# A minibinder against a Fictibacillus DUF1722 domain-containing protein

The target is a DUF1722 domain-containing protein from Fictibacillus.

Target sequence: MKKQAQQLWTIQKYNVMAKGYAHYKEVQGLLREASAEEDFAAVIEKIQYFEQLKYEKKAVINTLEHIWGYFKKQAEVEEKEAFFAALEEYRKNGDDFSSKPPAAPVSALHKLLEKYPSSYLEKSAFLKENLADDKLLCQP

Starting binder sequence: LSDEEIDRYFQEMDRAWNRYLEAYDEYEESGGSSDGVSAEEIDRLFDDYYDALDAYEEALARS

In silico complex, binder last:
Amino acid sequence: MKKQAQQLWTIQKYNVMAKGYAHYKEVQGLLREASAEEDFAAVIEKIQYFEQLKYEKKAVINTLEHIWGYFKKQAEVEEKEAFFAALEEYRKNGDDFSSKPPAAPVSALHKLLEKYPSSYLEKSAFLKENLADDKLLCQP
Amino acid sequence: LSDEEIDRYFQEMDRAWNRYLEAYDEYEESGGSSDGVSAEEIDRLFDDYYDALDAYEEALARS
Repeated sequence: MKKQAQQLWTIQKYNVMAKGYAHYKEVQGLLREASAEEDFAAVIEKIQYFEQLKYEKKAVINTLEHIWGYFKKQAEVEEKEAFFAALEEYRKNGDDFSSKPPAAPVSALHKLLEKYPSSYLEKSAFLKENLADDKLLCQP
Repeated sequence: LSDEEIDRYFQEMDRAWNRYLEAYDEYEESGGSSDGVSAEEIDRLFDDYYDALDAYEEALARS
């Protein structure tokens, strides 16, 4: 179950973080201490529980800023300005809680990802905003 | 590569990521104080993470 827990965490890490930084820290702590099969099963169950929560605006902003780090050295000034403009609009006008990640800043990250590919980020459910709970279709 | 080898790359990548997050949190709490973690240190920690991430992704591609 260790490999399964690590793969699920790769997919859901940013979703969990965007739903609450405390939730991220809880899962990270469980993974750090995990050694037996039941420990990894508990990690999977915790991730799946947090997947059901709404996104929290402060946590989403924090997560988006961390993901920006993947592009900071490569991005052009205009791309940086576009991302932070979308982020600022979300900060001002976004819902405090939502069932969907914010379209504008995530779309800006999608454009960056098209130009500067990252296979790790391409696995992230948070960046796959148009994917419903039909995750079976996206499992390779 | 073996599952054990891929796991070591994952753990190193995960540790580097969490080191970066801890530094970022400390920087935010200090408001960027010169007595705390610097912006330059955060950038270095993210670079270390990105190197570990690249190593992990390369290990996956070779498995």

All structures and outcomes here come from computed models of the interface, not from measurements.

## Y24R

Engagement of the target by the Y24R variant is predicted to wane. In the starting design, Y24 on the binder's first helix hydrogen-bonds to target E65 and rests against target H66. Arginine could in principle pair with the glutamate, yet the variant has no reliable modelled pose. Charge seems a poor substitute for the ring, and the starting design remains the current lead.

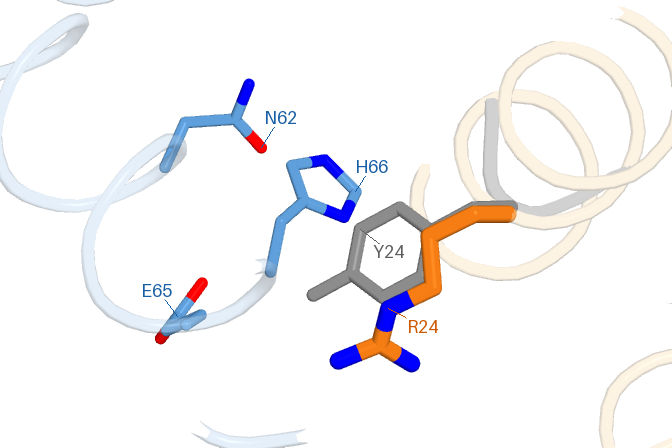
Y24R laid onto the earlier design's pose, with the old side chain in gray, the new one in orange and target N62, E65 and H66 in blue. These views use one predicted model apiece and draw its polar contacts as dashes; the text counts only contacts that most of the models share.

## Y20N

For Y20N, the predicted binding verdict is unfavorable. Binder Y20, a turn away on the first helix, both lies against target H66 and hydrogen-bonds to it. Asparagine is also polar, but probably too short to do either job here. The variant cannot be placed with confidence, and tyrosine stays.

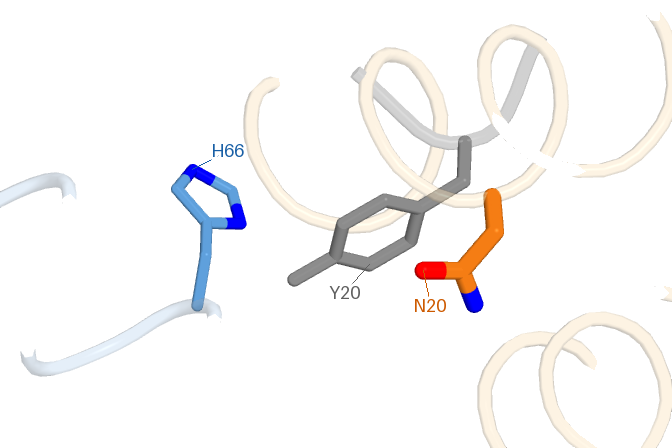
Y20N beside target H66.

## Y50E

In this binder, Y50E boosts predicted binding. Y50 on the second helix leans on target Y70, whereas the glutamate only grazes it. Elsewhere, binder F10 and Y56 both come to rest on target T10. Removing a bulky ring may let the helices settle differently, since the local contact alone does not explain the gain. The variant becomes the current lead.

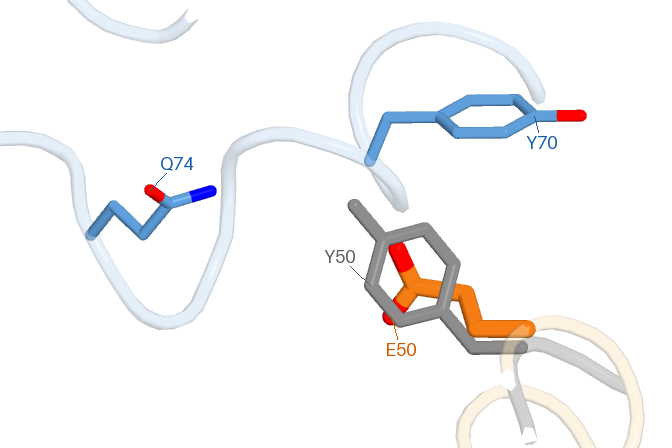
Y50E with target Y70 and Q74.

## Y49I

For the Y49I variant, the computed affinity declines sharply. Binder Y49, on the second helix, meets target Y70 through both packing and a hydrogen bond. Isoleucine is hydrophobic but has neither the reach nor the hydroxyl, which may be why no dependable bound arrangement emerges. The mutation is dropped.

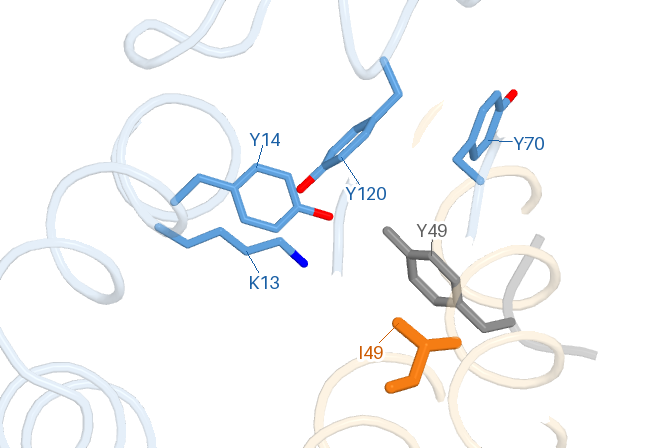
Y49I among target K13, Y14, Y70 and Y120.

## D43E

The predicted effect of D43E on binding, judged against the current lead, is about neutral. D43 on the binder's second helix forms a salt bridge with target K72, while the longer glutamate lies against target K73 instead. One contact appears to compensate for the other, and the lead keeps its aspartate.

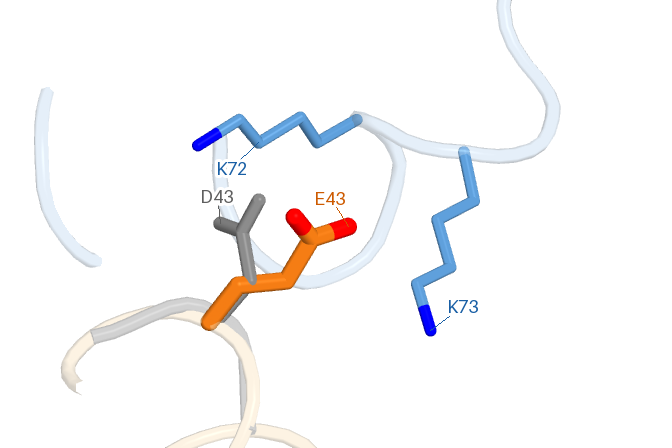
D43E next to target K72 and K73.

## Q11A

Adding Q11A to the binder is expected to make binding much weaker. Q11 on the first helix only brushes target K2 and Q6, yet with alanine the placement of the binder becomes uncertain. Such light contacts do not explain so large a loss. Glutamine is retained.

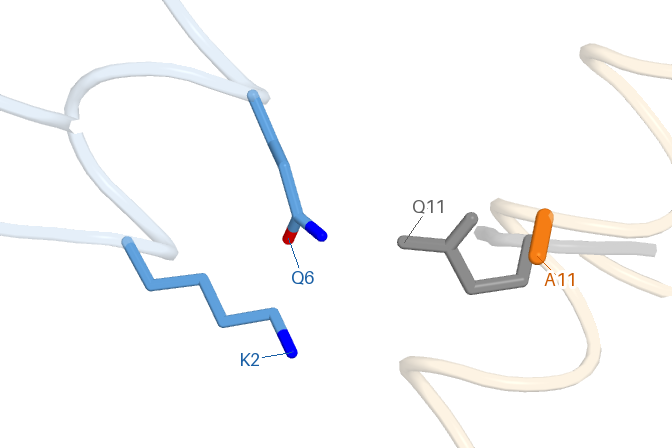
Q11A near target K2 and Q6.

## F10Y and N18E

Modelled engagement of the target intensifies in the variant carrying F10Y and N18E, both on the first helix. Binder F10 touches target Q6, T10 and L31, and tyrosine keeps Q6 and T10. Binder E18 preserves the asparagine's hydrogen bond to target Y24 and its contact with target Q28, while its negative charge adds a salt bridge to target R32.

Nearby, binder D14 gains a hydrogen bond to target Q28, although binder L21 parts from target M17 and binder Y56 from target T10. The new polar contacts are a plausible source of the gain, but neither mutation is tested alone. Both pass into the current lead.

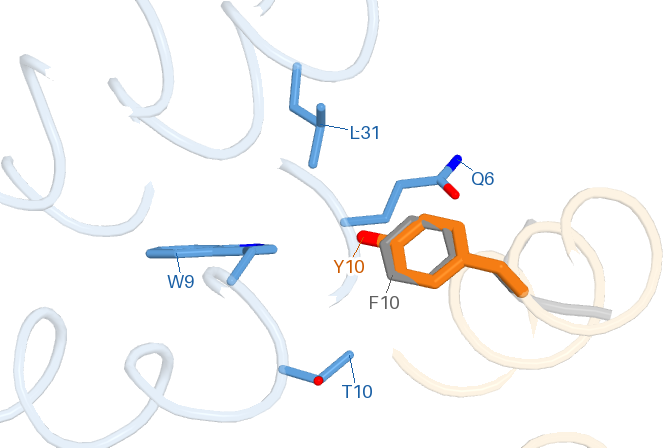
F10Y with target Q6, W9, T10 and L31.

## Y20N and E57R

For Y20N combined with E57R, the predicted verdict is strongly unfavorable. The variant, which has no trustworthy pose, again gives up the ring and hydroxyl that engage target H66. On the second helix, it also replaces binder E57, the salt-bridge partner of target K123, with a positive charge that could repel the lysine. Y20N is already harmful in the starting design, so the share due to E57R is unclear. Neither is kept.

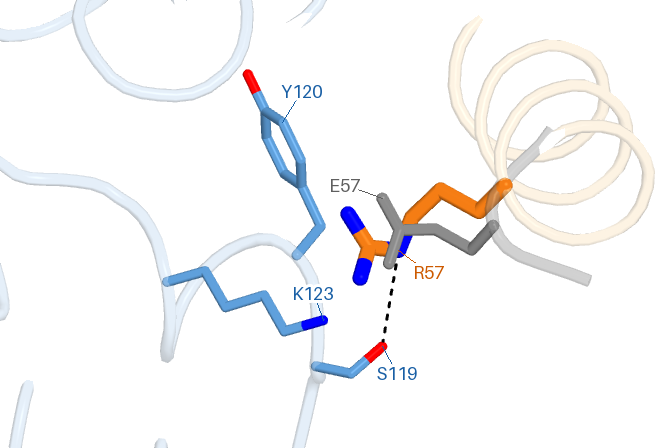
E57R facing target S119, Y120 and K123.

## W17Q

In this binder, W17Q greatly reduces predicted binding. From the middle of the first helix, W17 spreads across target K13, Y14 and H66 and hydrogen-bonds to target Y24. Glutamine can donate a hydrogen bond but lacks the broad face of the indole, a likely reason that the model finds no convincing complex. Tryptophan stays.

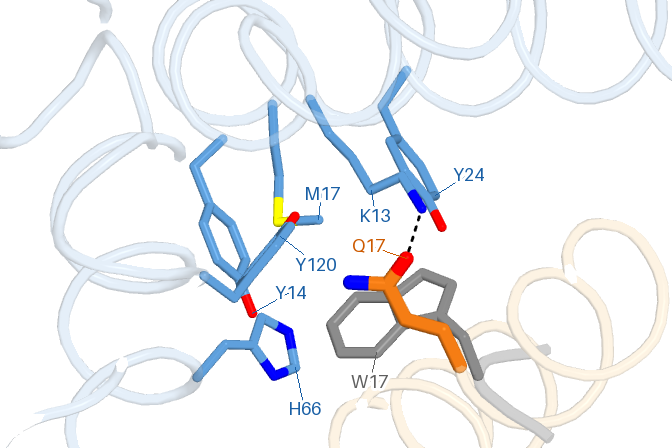
W17Q among target K13, Y14, M17, Y24, H66 and Y120.

## Y10Q

For the Y10Q variant, the predicted affinity falls steeply. Binder Y10 sits against target Q6 and T10, and with glutamine in its place the binding geometry is unresolved. Phenylalanine and tyrosine both support an interface here, which points to their shared aromatic ring as the useful feature. The current lead is unchanged.

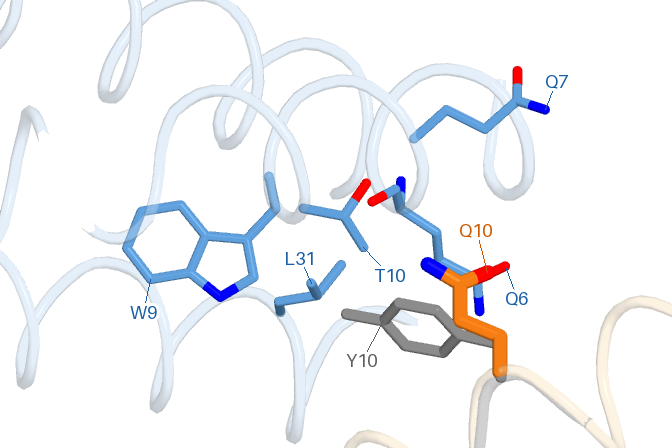
Y10Q superposed on the earlier design's pose, with target Q6, Q7, W9, T10 and L31.

## W17I

The effect of W17I on computed binding, relative to the current lead, is a large reduction. Isoleucine offers a compact, branched hydrocarbon where tryptophan spans target K13, Y14 and H66, and its side chain cannot hydrogen-bond to target Y24. No well-defined pose results. Hydrophobicity alone appears insufficient at this position, and the mutation is discarded.

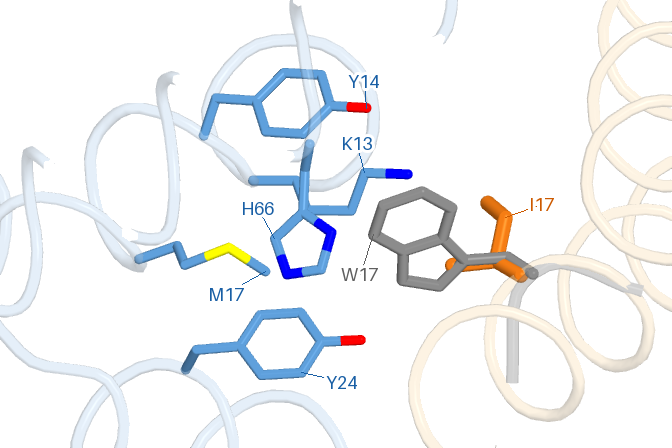
W17I with target K13, Y14, M17, Y24 and H66.

## E28K

Adding E28K to the binder is predicted to make binding tighter. Binder E28, late in the first helix, has no lasting contact with the target, but lysine forms a salt bridge with target E65. The reversal puts a complementary charge near that glutamate and may also relieve repulsion between the acids. E28K joins the current lead, with an accompanying hydrogen bond from binder E57 to target S119.

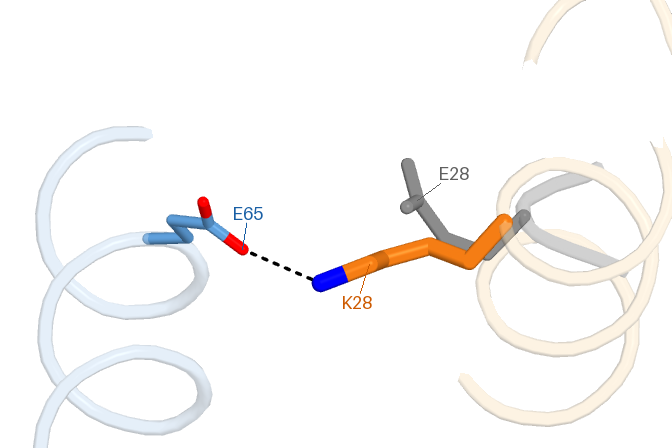
E28K beside target E65.

## L53Q

Predicted engagement of the target intensifies with the L53Q variant. L53 on the binder's second helix rests on target Y120. Glutamine maintains that contact and also lies against target Y70, to which it hydrogen-bonds. An amide plausibly suits this site because tyrosines present polar hydroxyls as well as rings.

The surroundings adjust too. Binder Y49 stops packing against target Y70 but gains hydrogen bonds to target K13 and Y14, and binder W17 reaches target M17. This variant takes over as the current lead.

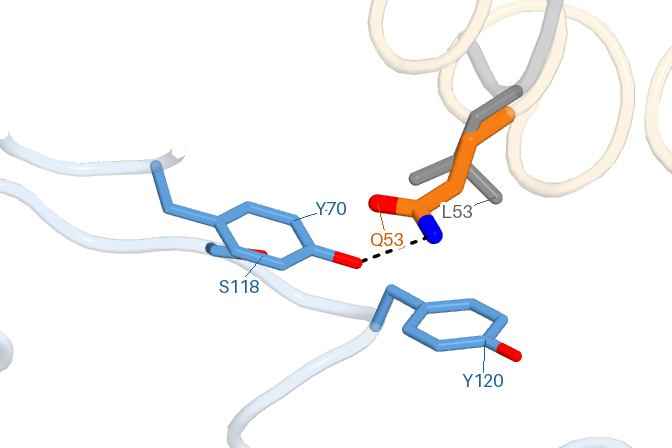
L53Q with target Y70, S118 and Y120.

## Y24F

The computed binding verdict on Y24F is unfavorable. Phenylalanine at binder position 24 still rests on target H66, but has no hydroxyl to bond with target E65. Farther away, binder Y49 loses its hydrogen bond to target Y14, and binder E57 its contact with target Y120. Since the side chains differ only by the hydroxyl, that group appears to matter in its own right. Tyrosine is retained.

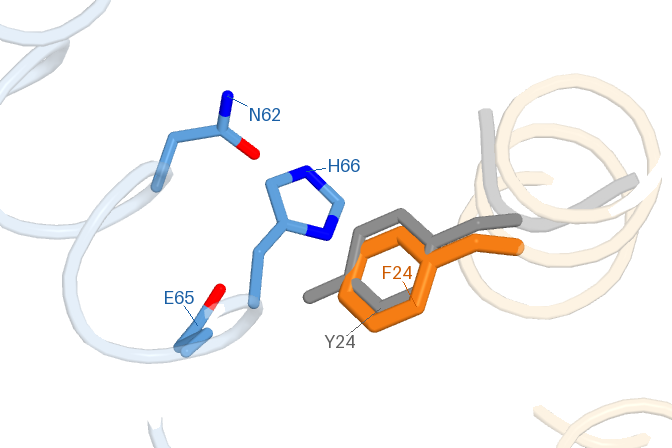
Y24F near target N62, E65 and H66.

## W17Q and Y24F

In this binder, W17Q together with Y24F severely reduces modelled binding. Binder Q17 hydrogen-bonds to target K13 and Y24 and lies along K13, but gives up the tryptophan's contacts with target Y14, M17 and H66. Binder F24 touches target E65 and H66 without the former hydrogen bond. Binder D43 also loses its packing against target K72, and binder Y49 its bond to target K13.

Each mutation is unfavorable alone, and the glutamine's hydrogen bonds seem unable to replace broad packing. The pair is set aside.

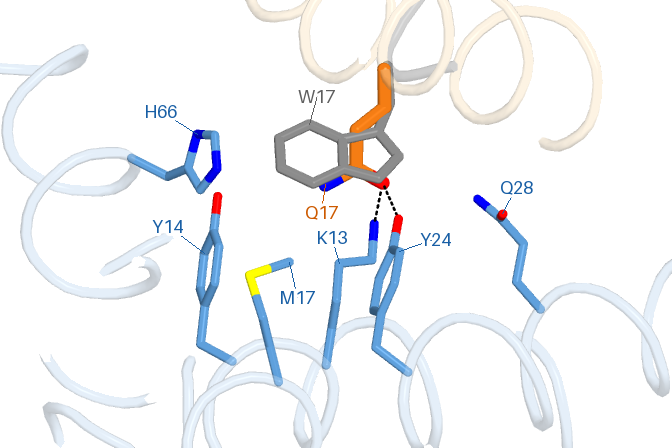
W17Q with target K13, Y14, M17, Y24, Q28 and H66.

## L21V

For the L21V variant, the predicted affinity holds roughly steady. L21 on the binder's first helix nestles against target Y21, Y24 and H66, which the shorter valine only skims. Binder W17 shifts its packing from target H66 to target Y24, and binder Y49 loses hydrogen bonds to target Y14 and Y70. The contacts do not make clear why these losses cost so little. The lead keeps leucine.

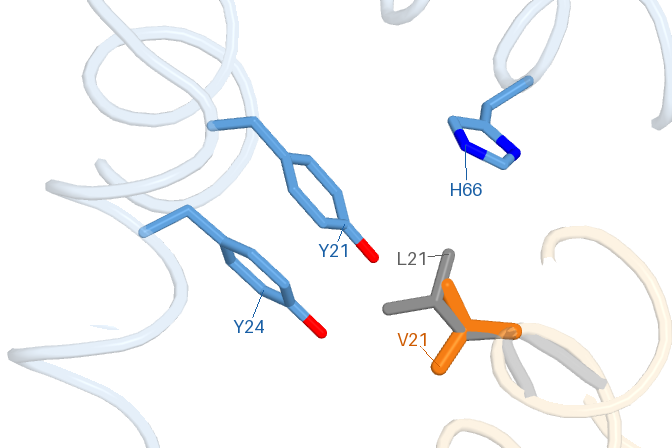
L21V beside target Y21, Y24 and H66.

## W17Q and L21V

Judged against the current lead, the effect of W17Q with L21V is a large reduction in predicted binding. Binder Q17 engages only target K13, through packing and a hydrogen bond, and binder V21 touches target Y21 and H66. Neither now holds target Y24.

New contacts appear along the first helix, including a salt bridge from binder E22 to target K25 and a hydrogen bond from binder D25 to target H66, while binder D14 and Y49 lose their bonds to target Q28 and K13, respectively. Because L21V alone is about neutral and W17Q alone is very harmful in an earlier lead, the missing tryptophan is the likely cause. Neither mutation is adopted.

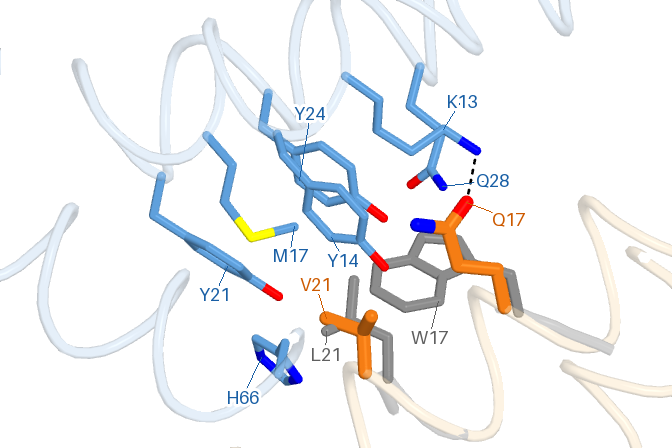
W17Q and L21V among target K13, Y14, M17, Y21, Y24, Q28 and H66.

## E57L

Adding E57L to the binder is expected to leave binding much the same. Leucine preserves the glutamate's contact with target Y120 but forfeits the salt bridge to target K123. Binder Y10 also slips off target T10, and binder Y49 loses its bonds to target Y14 and Y70. The salt bridge may contribute little, or nonpolar contact with the Y120 ring may offset its loss. Glutamate stays.

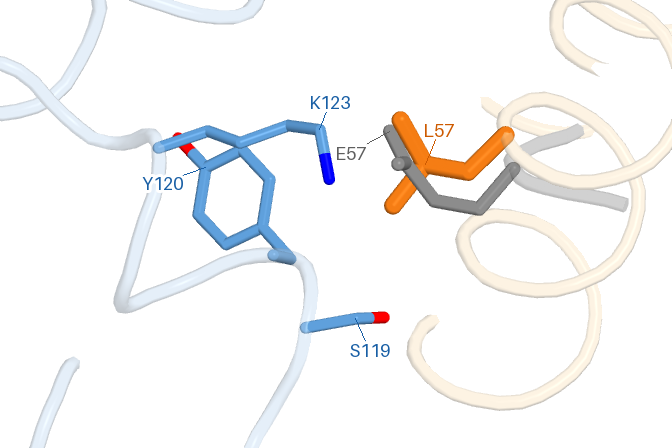
E57L with target S119, Y120 and K123.

## The final design

The best design overall is the lead established by L53Q. It carries F10Y, N18E, E28K, Y50E and L53Q, has a confidently modelled interface, and is predicted to bind far better than the starting design.

Final binder sequence: LSDEEIDRYYQEMDRAWERYLEAYDEYKESGGSSDGVSAEEIDRLFDDYEDAQDAYEEALARS

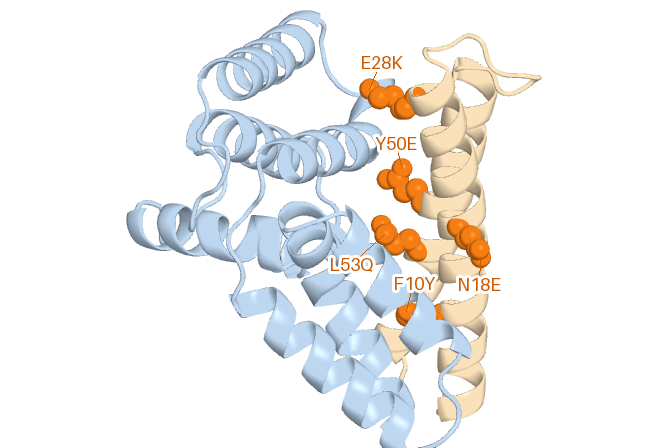
The whole final complex, with the target in pale blue, the binder in pale orange and the side chains that differ from the start as orange spheres.

## What the target wants from a binder

The predictions favor a row of aromatic side chains on the binder's first helix. W17 is central, covering target K13, Y14, M17 and H66 and hydrogen-bonding to target Y24. Binder position 10 suits a ring against target Q6 and T10. Positions 20 and 24 suit tyrosines around target H66, the latter offering its hydroxyl to target E65.

On the second helix, the models favor side chains with polar ends around target Y70. Binder Y49 bonds to target K13, Y14 and Y70, glutamine does better than leucine at 53, and glutamate does better than tyrosine at 50.

Complementary charges surround this core. Binder K28 opposite target E65 brings a predicted gain on its own, and binder D3, D7, D43 and D47 pair with target lysines. Target R32 pairs with binder E18 when that residue is introduced, but with binder D14 in the final model. There is some latitude at binder positions 21, 43 and 57, where valine, glutamate and leucine, respectively, change little.

The predictions disfavor replacing the rings at binder positions 10, 17, 20 and 49 with smaller side chains, and exchanging Y24 for either arginine or phenylalanine. They also disfavor trimming binder Q11 to alanine, however lightly it touches the target.